The target is DNA polymerase subunit beta from Nitrososphaerota, possibly a single domain of it.

Target sequence: MARKTFIDLLIEGAEERSRFFRDFIKYAEKVKEIVKQRDPDARVMLFGSAVKGELRPDSDIDLLIITDIAEELDERIGLRMEVMKILGEGSPFEIHIVTAEEYEGWYRRFIDRFLEL

Starting binder sequence: NRLERYRSELRILAQQFAAGIGGEIEDTEEFREELREAFRRYVEYFRFLLIDEDDEEADEAFDEAFDEVFDELLQ

Folding the sequences together gives this model.
Amino acid sequence: MARKTFIDLLIEGAEERSRFFRDFIKYAEKVKEIVKQRDPDARVMLFGSAVKGELRPDSDIDLLIITDIAEELDERIGLRMEVMKILGEGSPFEIHIVTAEEYEGWYRRFIDRFLEL
Amino acid sequence: NRLERYRSELRILAQQFAAGIGGEIEDTEEFREELREAFRRYVEYFRFLLIDEDDEEADEAFDEAFDEVFDELLQ
Repeated sequence: MARKTFIDLLIEGAEERSRFFRDFIKYAEKVKEIVKQRDPDARVMLFGSAVKGELRPDSDIDLLIITDIAEELDERIGLRMEVMKILGEGSPFEIHIVTAEEYEGWYRRFIDRFLEL
Repeated sequence: NRLERYRSELRILAQQFAAGIGGEIEDTEEFREELREAFRRYVEYFRFLLIDEDDEEADEAFDEAFDEVFDELLQ
């Protein structure tokens, strides 16, 4: 009984994780909706392995959120918490929340391919 | 080659699967087929990330790699 339940949980976890990889644009668009509620001028982009078609079972899905509300620490933390709540604890998403200045100064030159939502 | 690529990818999945089980495989002979089918279901959720081609040779290579990696998992 305990072994069967344990295997069922493992399979359920694999199903959940695979849905993120299969439908990551849909999940990213849900995040964009939440972000835009806080800052209508925010930009949300996918980059990394997901956009390049190089996802593996152990990959991260990189999501960049560019918003000047992140200048305020409390706002940056609150937004991260809300985004992580939508995606769930086991999500393969890696969330990057930055200001426009941080994007132009650091991230822009390291992102070769992206999908802006 | 393609078979070696599938072996490498499936070993990554096998490590994740084994970590999730936590090492309770003492009675593997009685549960071997159940464990094999569990690993097959686990792998099938990620198959679309591992196989770029849709042909019989790719399927055969993948199945061969699966059998090899599953046997390794039980060691």

All structures and effects on binding described here are a model's predictions, presumably reasonable but not measured.

## Candidate 1: positions 24 and 49

Mutating the binder's glutamate 24 to lysine and leucine 49 to asparagine is predicted to weaken binding greatly. No reliable pose emerges. In the starting design, Glu24 only grazes target Arg3, whereas Leu49 lies against target Phe21, Leu55, Arg56 and Pro57, a largely nonpolar patch that probably suits an amide poorly.

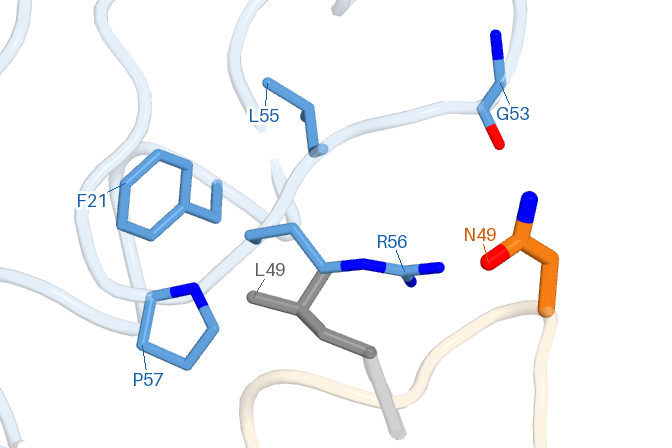
Leucine 49 to asparagine, overlaid on the earlier pose near target Phe21 and Leu55 to Pro57, with the old side chain gray, the new orange and the target blue. In every panel, a dashed line is a polar contact in that particular model; some don't hold up in repeat predictions, and the text doesn't count them.

## Candidate 2: positions 24 and 48

With glutamate 24 to glutamine and phenylalanine 48 to lysine, the binder is predicted to bind far worse and cannot be placed with confidence. Its Phe48 normally rests against target Phe21 and Arg22; lysine removes the ring and may be repelled by the arginine.

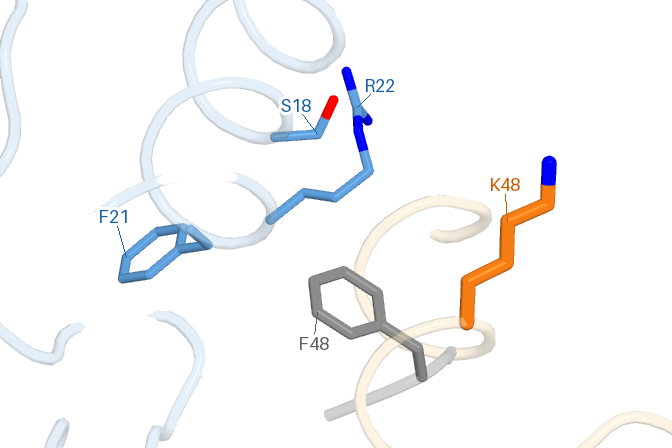
Phenylalanine 48 to lysine, with target Ser18, Phe21 and Arg22.

## Candidate 3: positions 21 and 41

The modelled interaction gets stronger with isoleucine 21 to valine and arginine 41 to glutamate. In the binder's loop, Val21 still brushes target Phe6 and Leu10 and now also Ile7, while Glu41 meets target Ile11 as the arginine did. These small differences do not explain the gain. This candidate becomes the template, the best design so far, on which further mutations are made.

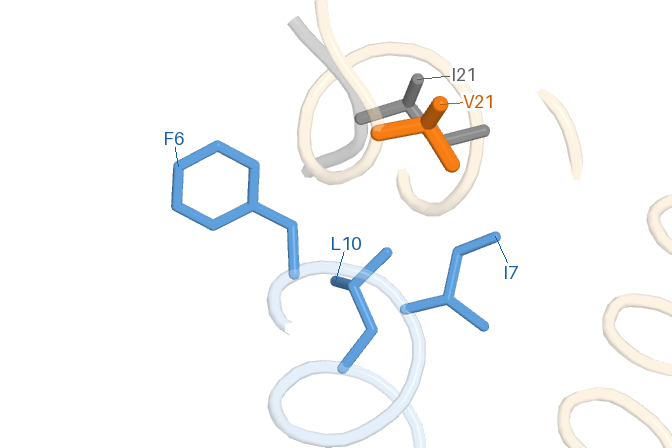
Isoleucine 21 to valine, with target Phe6, Ile7 and Leu10.

## Candidate 4: positions 41 and 48

Changing glutamate 41 to asparagine and phenylalanine 48 to tyrosine yields a binder predicted to bind much more weakly. Its shorter Asn41 scarcely reaches target Ile11. Tyr48 hydrogen-bonds to the target backbone at Ser18 and Arg22 but leaves Phe21, and binder Leu49 loses target Leu55 and Arg56. The new hydrogen bonds apparently cannot make up for the lost packing.

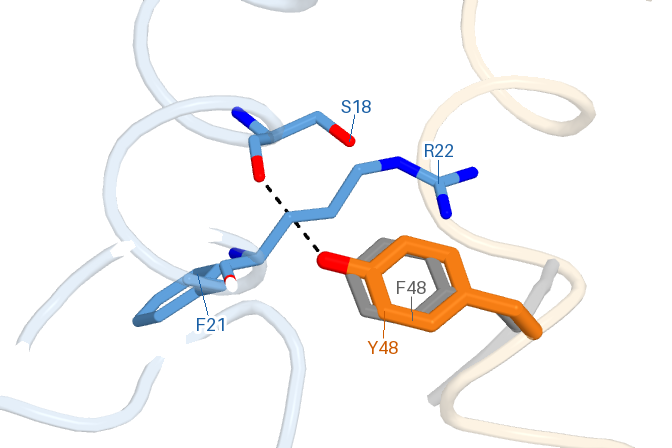
Phenylalanine 48 to tyrosine, with target Ser18, Phe21 and Arg22.

## Candidate 5: positions 31 and 48

Phenylalanine 31 to glutamate, paired with phenylalanine 48 to valine, is predicted to weaken binding sharply. The complex has no dependable pose, perhaps because the binder gives up two rings at once, one against target Arg3 and the other against target Phe21 and Arg22.

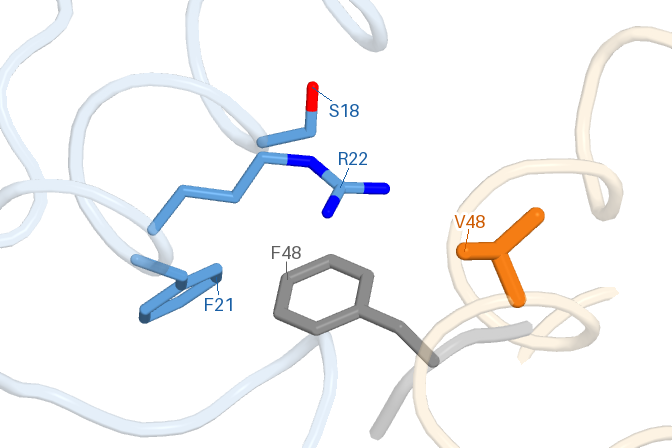
Phenylalanine 48 to valine, overlaid on the earlier pose near target Ser18, Phe21 and Arg22.

## Candidate 6: positions 9 and 21

A binder carrying glutamate 9 to aspartate and valine 21 to leucine is predicted to bind much more tightly. Its Asp9 keeps the salt bridge to target Arg56 and adds contact with Pro57, while binder Arg5 and Ile12 also settle against that loop. The longer Leu21 turns glancing contact with target Phe6 and Leu10 into firm hydrophobic packing. Either mutation could account for the gain, which comes despite some lost contacts along the binder's second helix. Both enter the template.

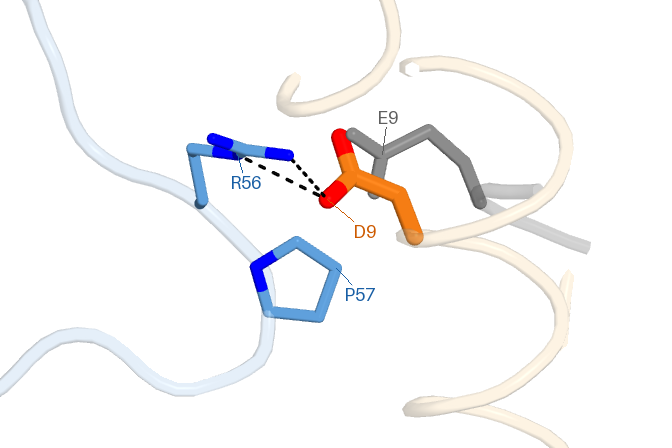
Glutamate 9 to aspartate, with target Arg56 and Pro57.

## Candidate 7: positions 13 and 17

After leucine 13 to aspartate and phenylalanine 17 to valine, the modelled interaction gets much weaker. These first-helix residues of the binder had covered target Pro57 and Leu10, respectively, and their replacements hardly reach them. A charged group and a smaller side chain presumably leave these nonpolar surfaces exposed.

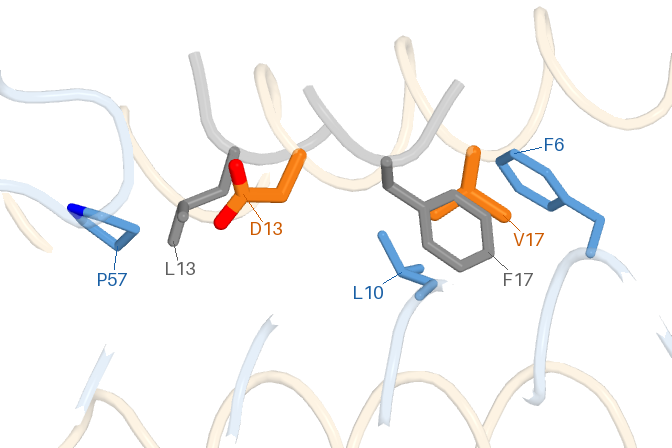
Leucine 13 to aspartate and phenylalanine 17 to valine, with target Phe6, Leu10 and Pro57.

## Candidate 8: positions 9 and 50

Returning aspartate 9 to glutamate while changing leucine 50 to methionine is predicted to weaken binding. Binder Glu9 only skims target Arg56, and Met50 loses the leucine's faint contact with target Pro57. Glutamate did form the salt bridge in the starting design, so aspartate's apparent advantage may depend on its surroundings.

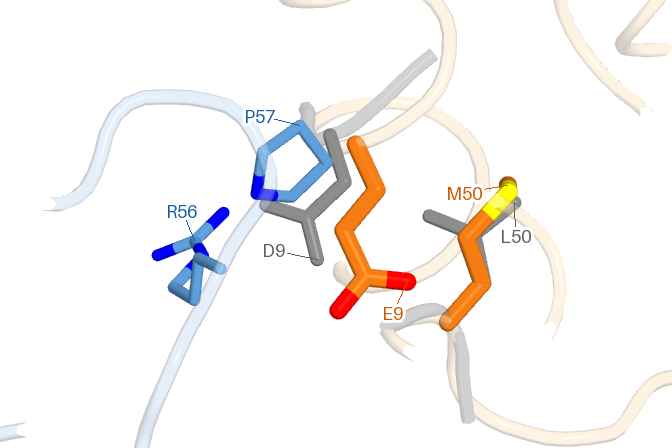
Aspartate 9 to glutamate and leucine 50 to methionine, with target Arg56 and Pro57.

## Candidate 9: positions 10 and 45

With leucine 10 to isoleucine and tyrosine 45 to leucine, the design is predicted to bind better. Binder position 10 makes no lasting target contact in either form. Leu45 gives up target Ile11, keeps Ala14 and Glu15, and hydrogen-bonds through its backbone to Ser18. The smaller side chain may let the helices sit closer, though its effect is not isolated. Both mutations are carried into the template.

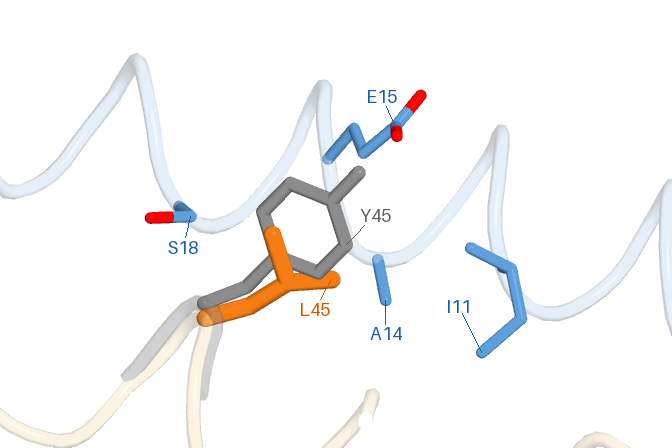
Tyrosine 45 to leucine, with target Ile11, Ala14, Glu15 and Ser18.

## Candidate 10: positions 16 and 46

Glutamine 16 to isoleucine, together with phenylalanine 46 to leucine, is predicted to weaken binding substantially. Binder Ile16 has no polar side chain to sustain the hydrogen bond to the backbone of target Pro57. Where the Phe46 ring spanned target Ala14, Arg17 and Ser18, leucine reaches only Ser18.

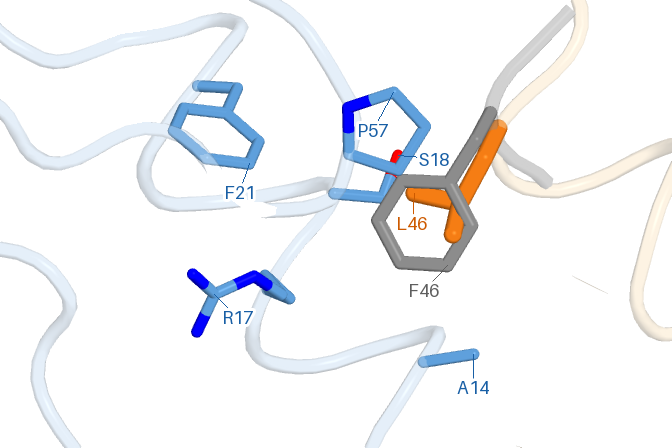
Phenylalanine 46 to leucine, with target Ala14, Arg17 and Ser18.

## Candidate 11: positions 31 and 48

On the updated template, phenylalanine 31 to glutamate and phenylalanine 48 to valine again give a design predicted to bind far worse. Binder Glu31 forms a salt bridge with target Arg3 but loses Phe6, and Val48 keeps target Arg22 but loses Phe21. One charge pair seems a poor exchange for two aromatic contacts.

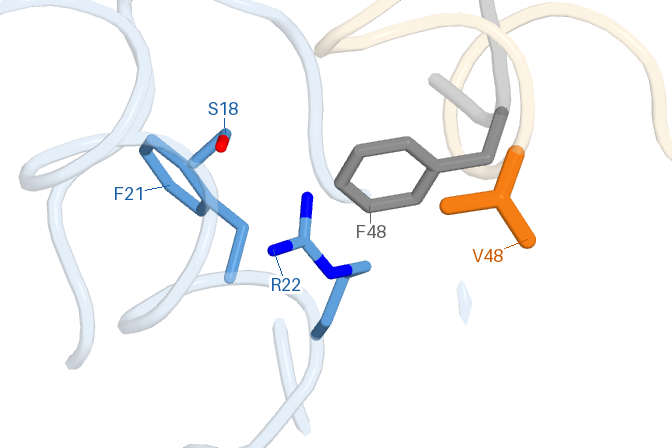
Phenylalanine 48 to valine, with target Ser18, Phe21 and Arg22.

## Candidate 12: positions 21 and 31

The modelled interaction gets weaker with leucine 21 to methionine and phenylalanine 31 to histidine. Binder Met21 retains target Phe6 and Leu10 and adds Ile7. The more polar His31, however, no longer holds target Arg3 or Phe6, making it the likelier cause.

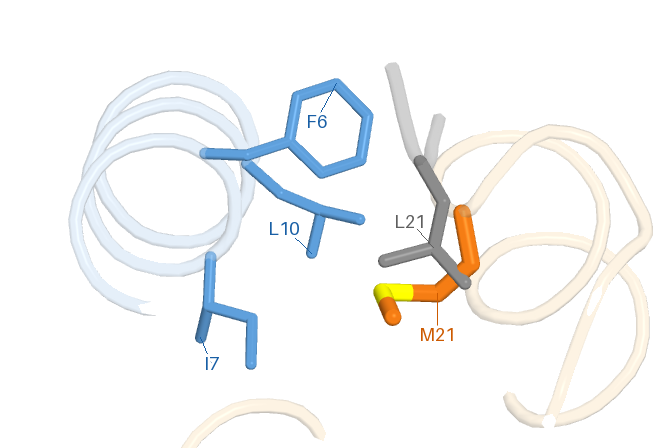
Leucine 21 to methionine, with target Phe6, Ile7 and Leu10.

## Candidate 13: positions 38 and 45

Mutating alanine 38 and leucine 45 both to aspartate is predicted to weaken binding severely. No trustworthy pose results. In the template, these binder positions face target Ile7 and Ile11, and Ala14 and Glu15, respectively, so the new charges would probably meet nonpolar surface and another acid.

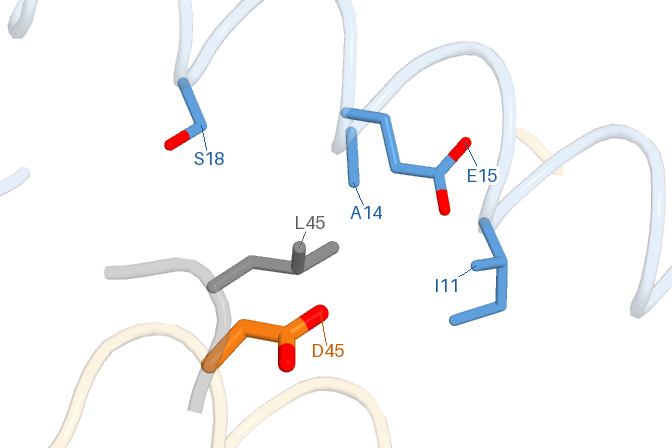
Leucine 45 to aspartate, overlaid on the earlier pose near target Ile11, Ala14, Glu15 and Ser18.

## Candidate 14: positions 34 and 48

With glutamate 34 to aspartate and phenylalanine 48 to glutamate, the binder is predicted to bind much more weakly. Its Asp34, apparently too short, loses both the salt bridge to target Arg3 and contact with Ile7. Glu48 abandons target Phe21 and only grazes Arg22, despite their opposite charges.

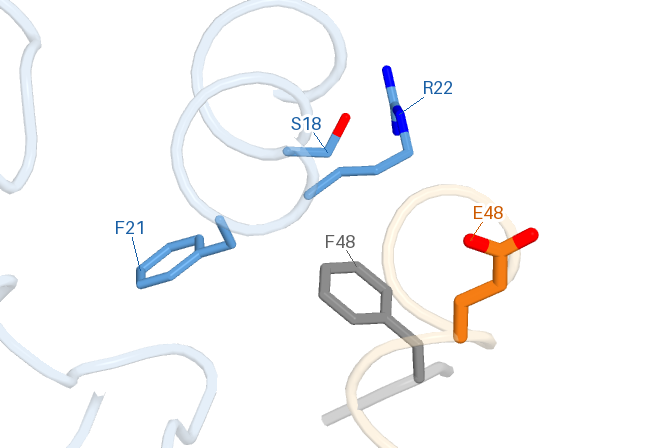
Phenylalanine 48 to glutamate, with target Ser18, Phe21 and Arg22.

## Candidate 15: positions 34 and 38

Combining glutamate 34 to lysine with alanine 38 to tyrosine makes the modelled interaction weaker. Binder Lys34 cannot pair with the positive target Arg3 and disengages. Tyr38 does lie against target Ile7, but binder Leu49 loses target Arg56 and Pro57, hinting that the added bulk shifts the helix.

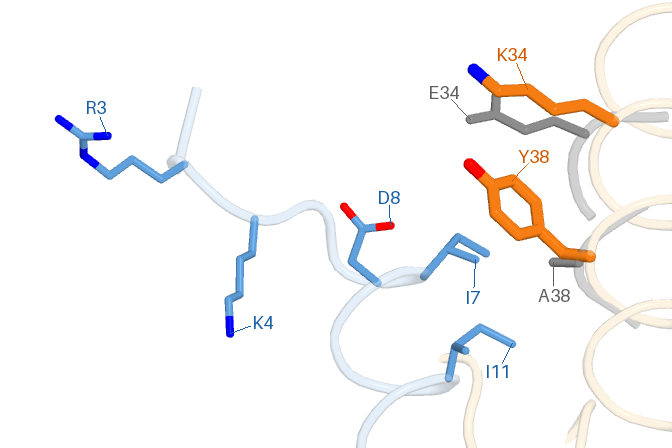
Glutamate 34 to lysine and alanine 38 to tyrosine, with target Arg3, Ile7 and Ile11.

## Candidate 16: positions 34 and 46

The candidate with glutamate 34 to arginine and phenylalanine 46 to lysine is predicted to bind far worse. Its placement is uncertain, but the template suggests repulsion at both sites, since binder position 34 faces target Arg3 and position 46 faces target Arg17.

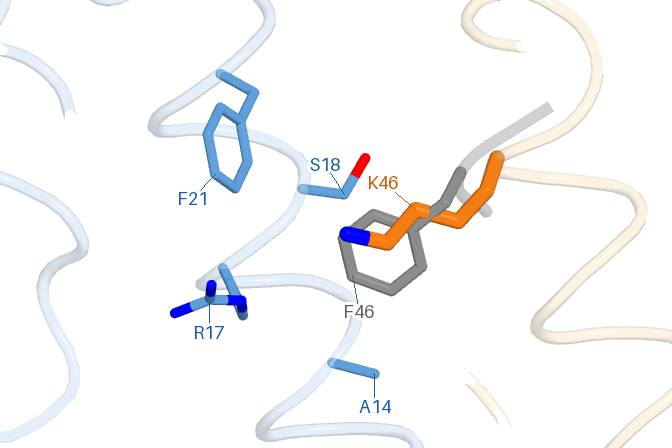
Phenylalanine 46 to lysine, overlaid on the earlier pose near target Ala14, Arg17, Ser18 and Phe21.

## Candidate 17: positions 31 and 49

Phenylalanine 31 to isoleucine and leucine 49 to tryptophan are together predicted to weaken binding greatly. Binder Ile31 keeps target Arg3, but both it and binder Leu21 lose target Phe6. Trp49 meets the same target residues as the leucine, so the contacts do not reveal whether its size adds to the loss.

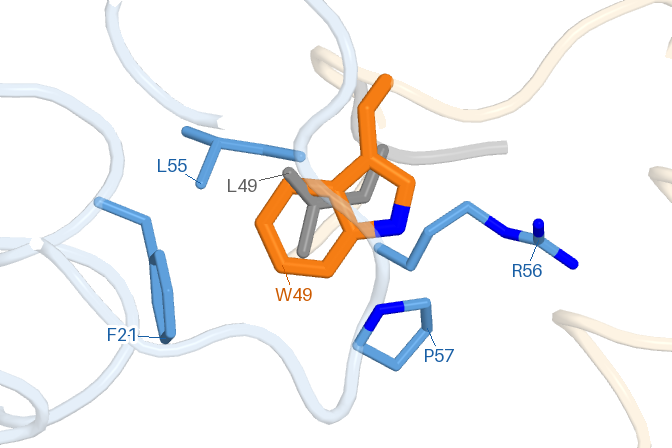
Leucine 49 to tryptophan, with target Phe21, Leu55, Arg56 and Pro57.

## Candidate 18: positions 13 and 38

With leucine 13 to methionine and alanine 38 to glutamine, the modelled interaction gets much weaker. Binder Met13 stays on target Pro57 and Gln38 gains contact with target Ile7, while binder Arg5 and Asp9 lose some packing against the target loop. These changes do not readily explain so large a drop.

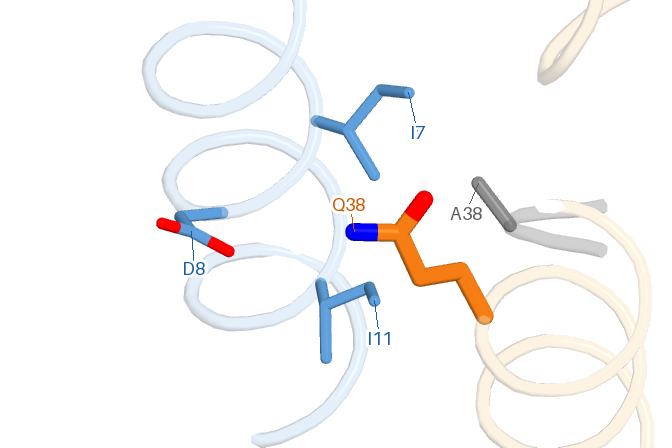
Alanine 38 to glutamine, with target Ile7, Asp8 and Ile11.

## The final design and the target's preferences

Candidate 9 is the best overall and is predicted to bind far more tightly than the starting design, with a confidently modelled interface. Its new residues are Asp9, Ile10, Leu21, Glu41 and Leu45.

Final binder sequence: NRLERYRSDIRILAQQFAAGLGGEIEDTEEFREELREAFREYVELFRFLLIDEDDEEADEAFDEAFDEVFDELLQ

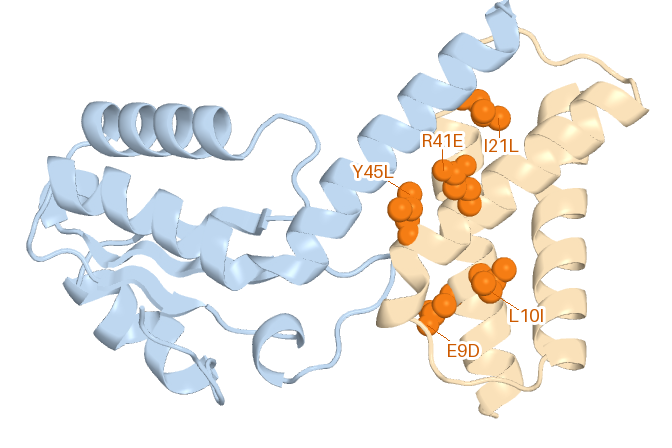
The final complex, with the target pale blue, the binder pale orange and side chains that differ from the start as orange spheres.

Because the mutations come in pairs, preferences at single positions remain inferences. The predictions favor a hydrophobic face along the target's helical surface: binder Phe17, Leu21 and Phe31 over target Phe6 and Leu10, binder Tyr42, Leu45 and Phe46 around target Ala14, and binder Phe48 and Leu49 against target Phe21. At the target's loop, they favor binder Leu13 and Leu49 on Pro57, with Gln16 hydrogen-bonding to its backbone. Acids suit the edges, where binder Asp9 pairs with target Arg56 and the longer Glu34 reaches target Arg3.

The predictions argue against replacing the binder's phenylalanines at 31, 46 and 48, enlarging its Ala38, placing a positive charge at position 34, or putting charged groups on the hydrophobic face. A new hydrogen bond or salt bridge does not appear to repay the loss of nonpolar packing on this target.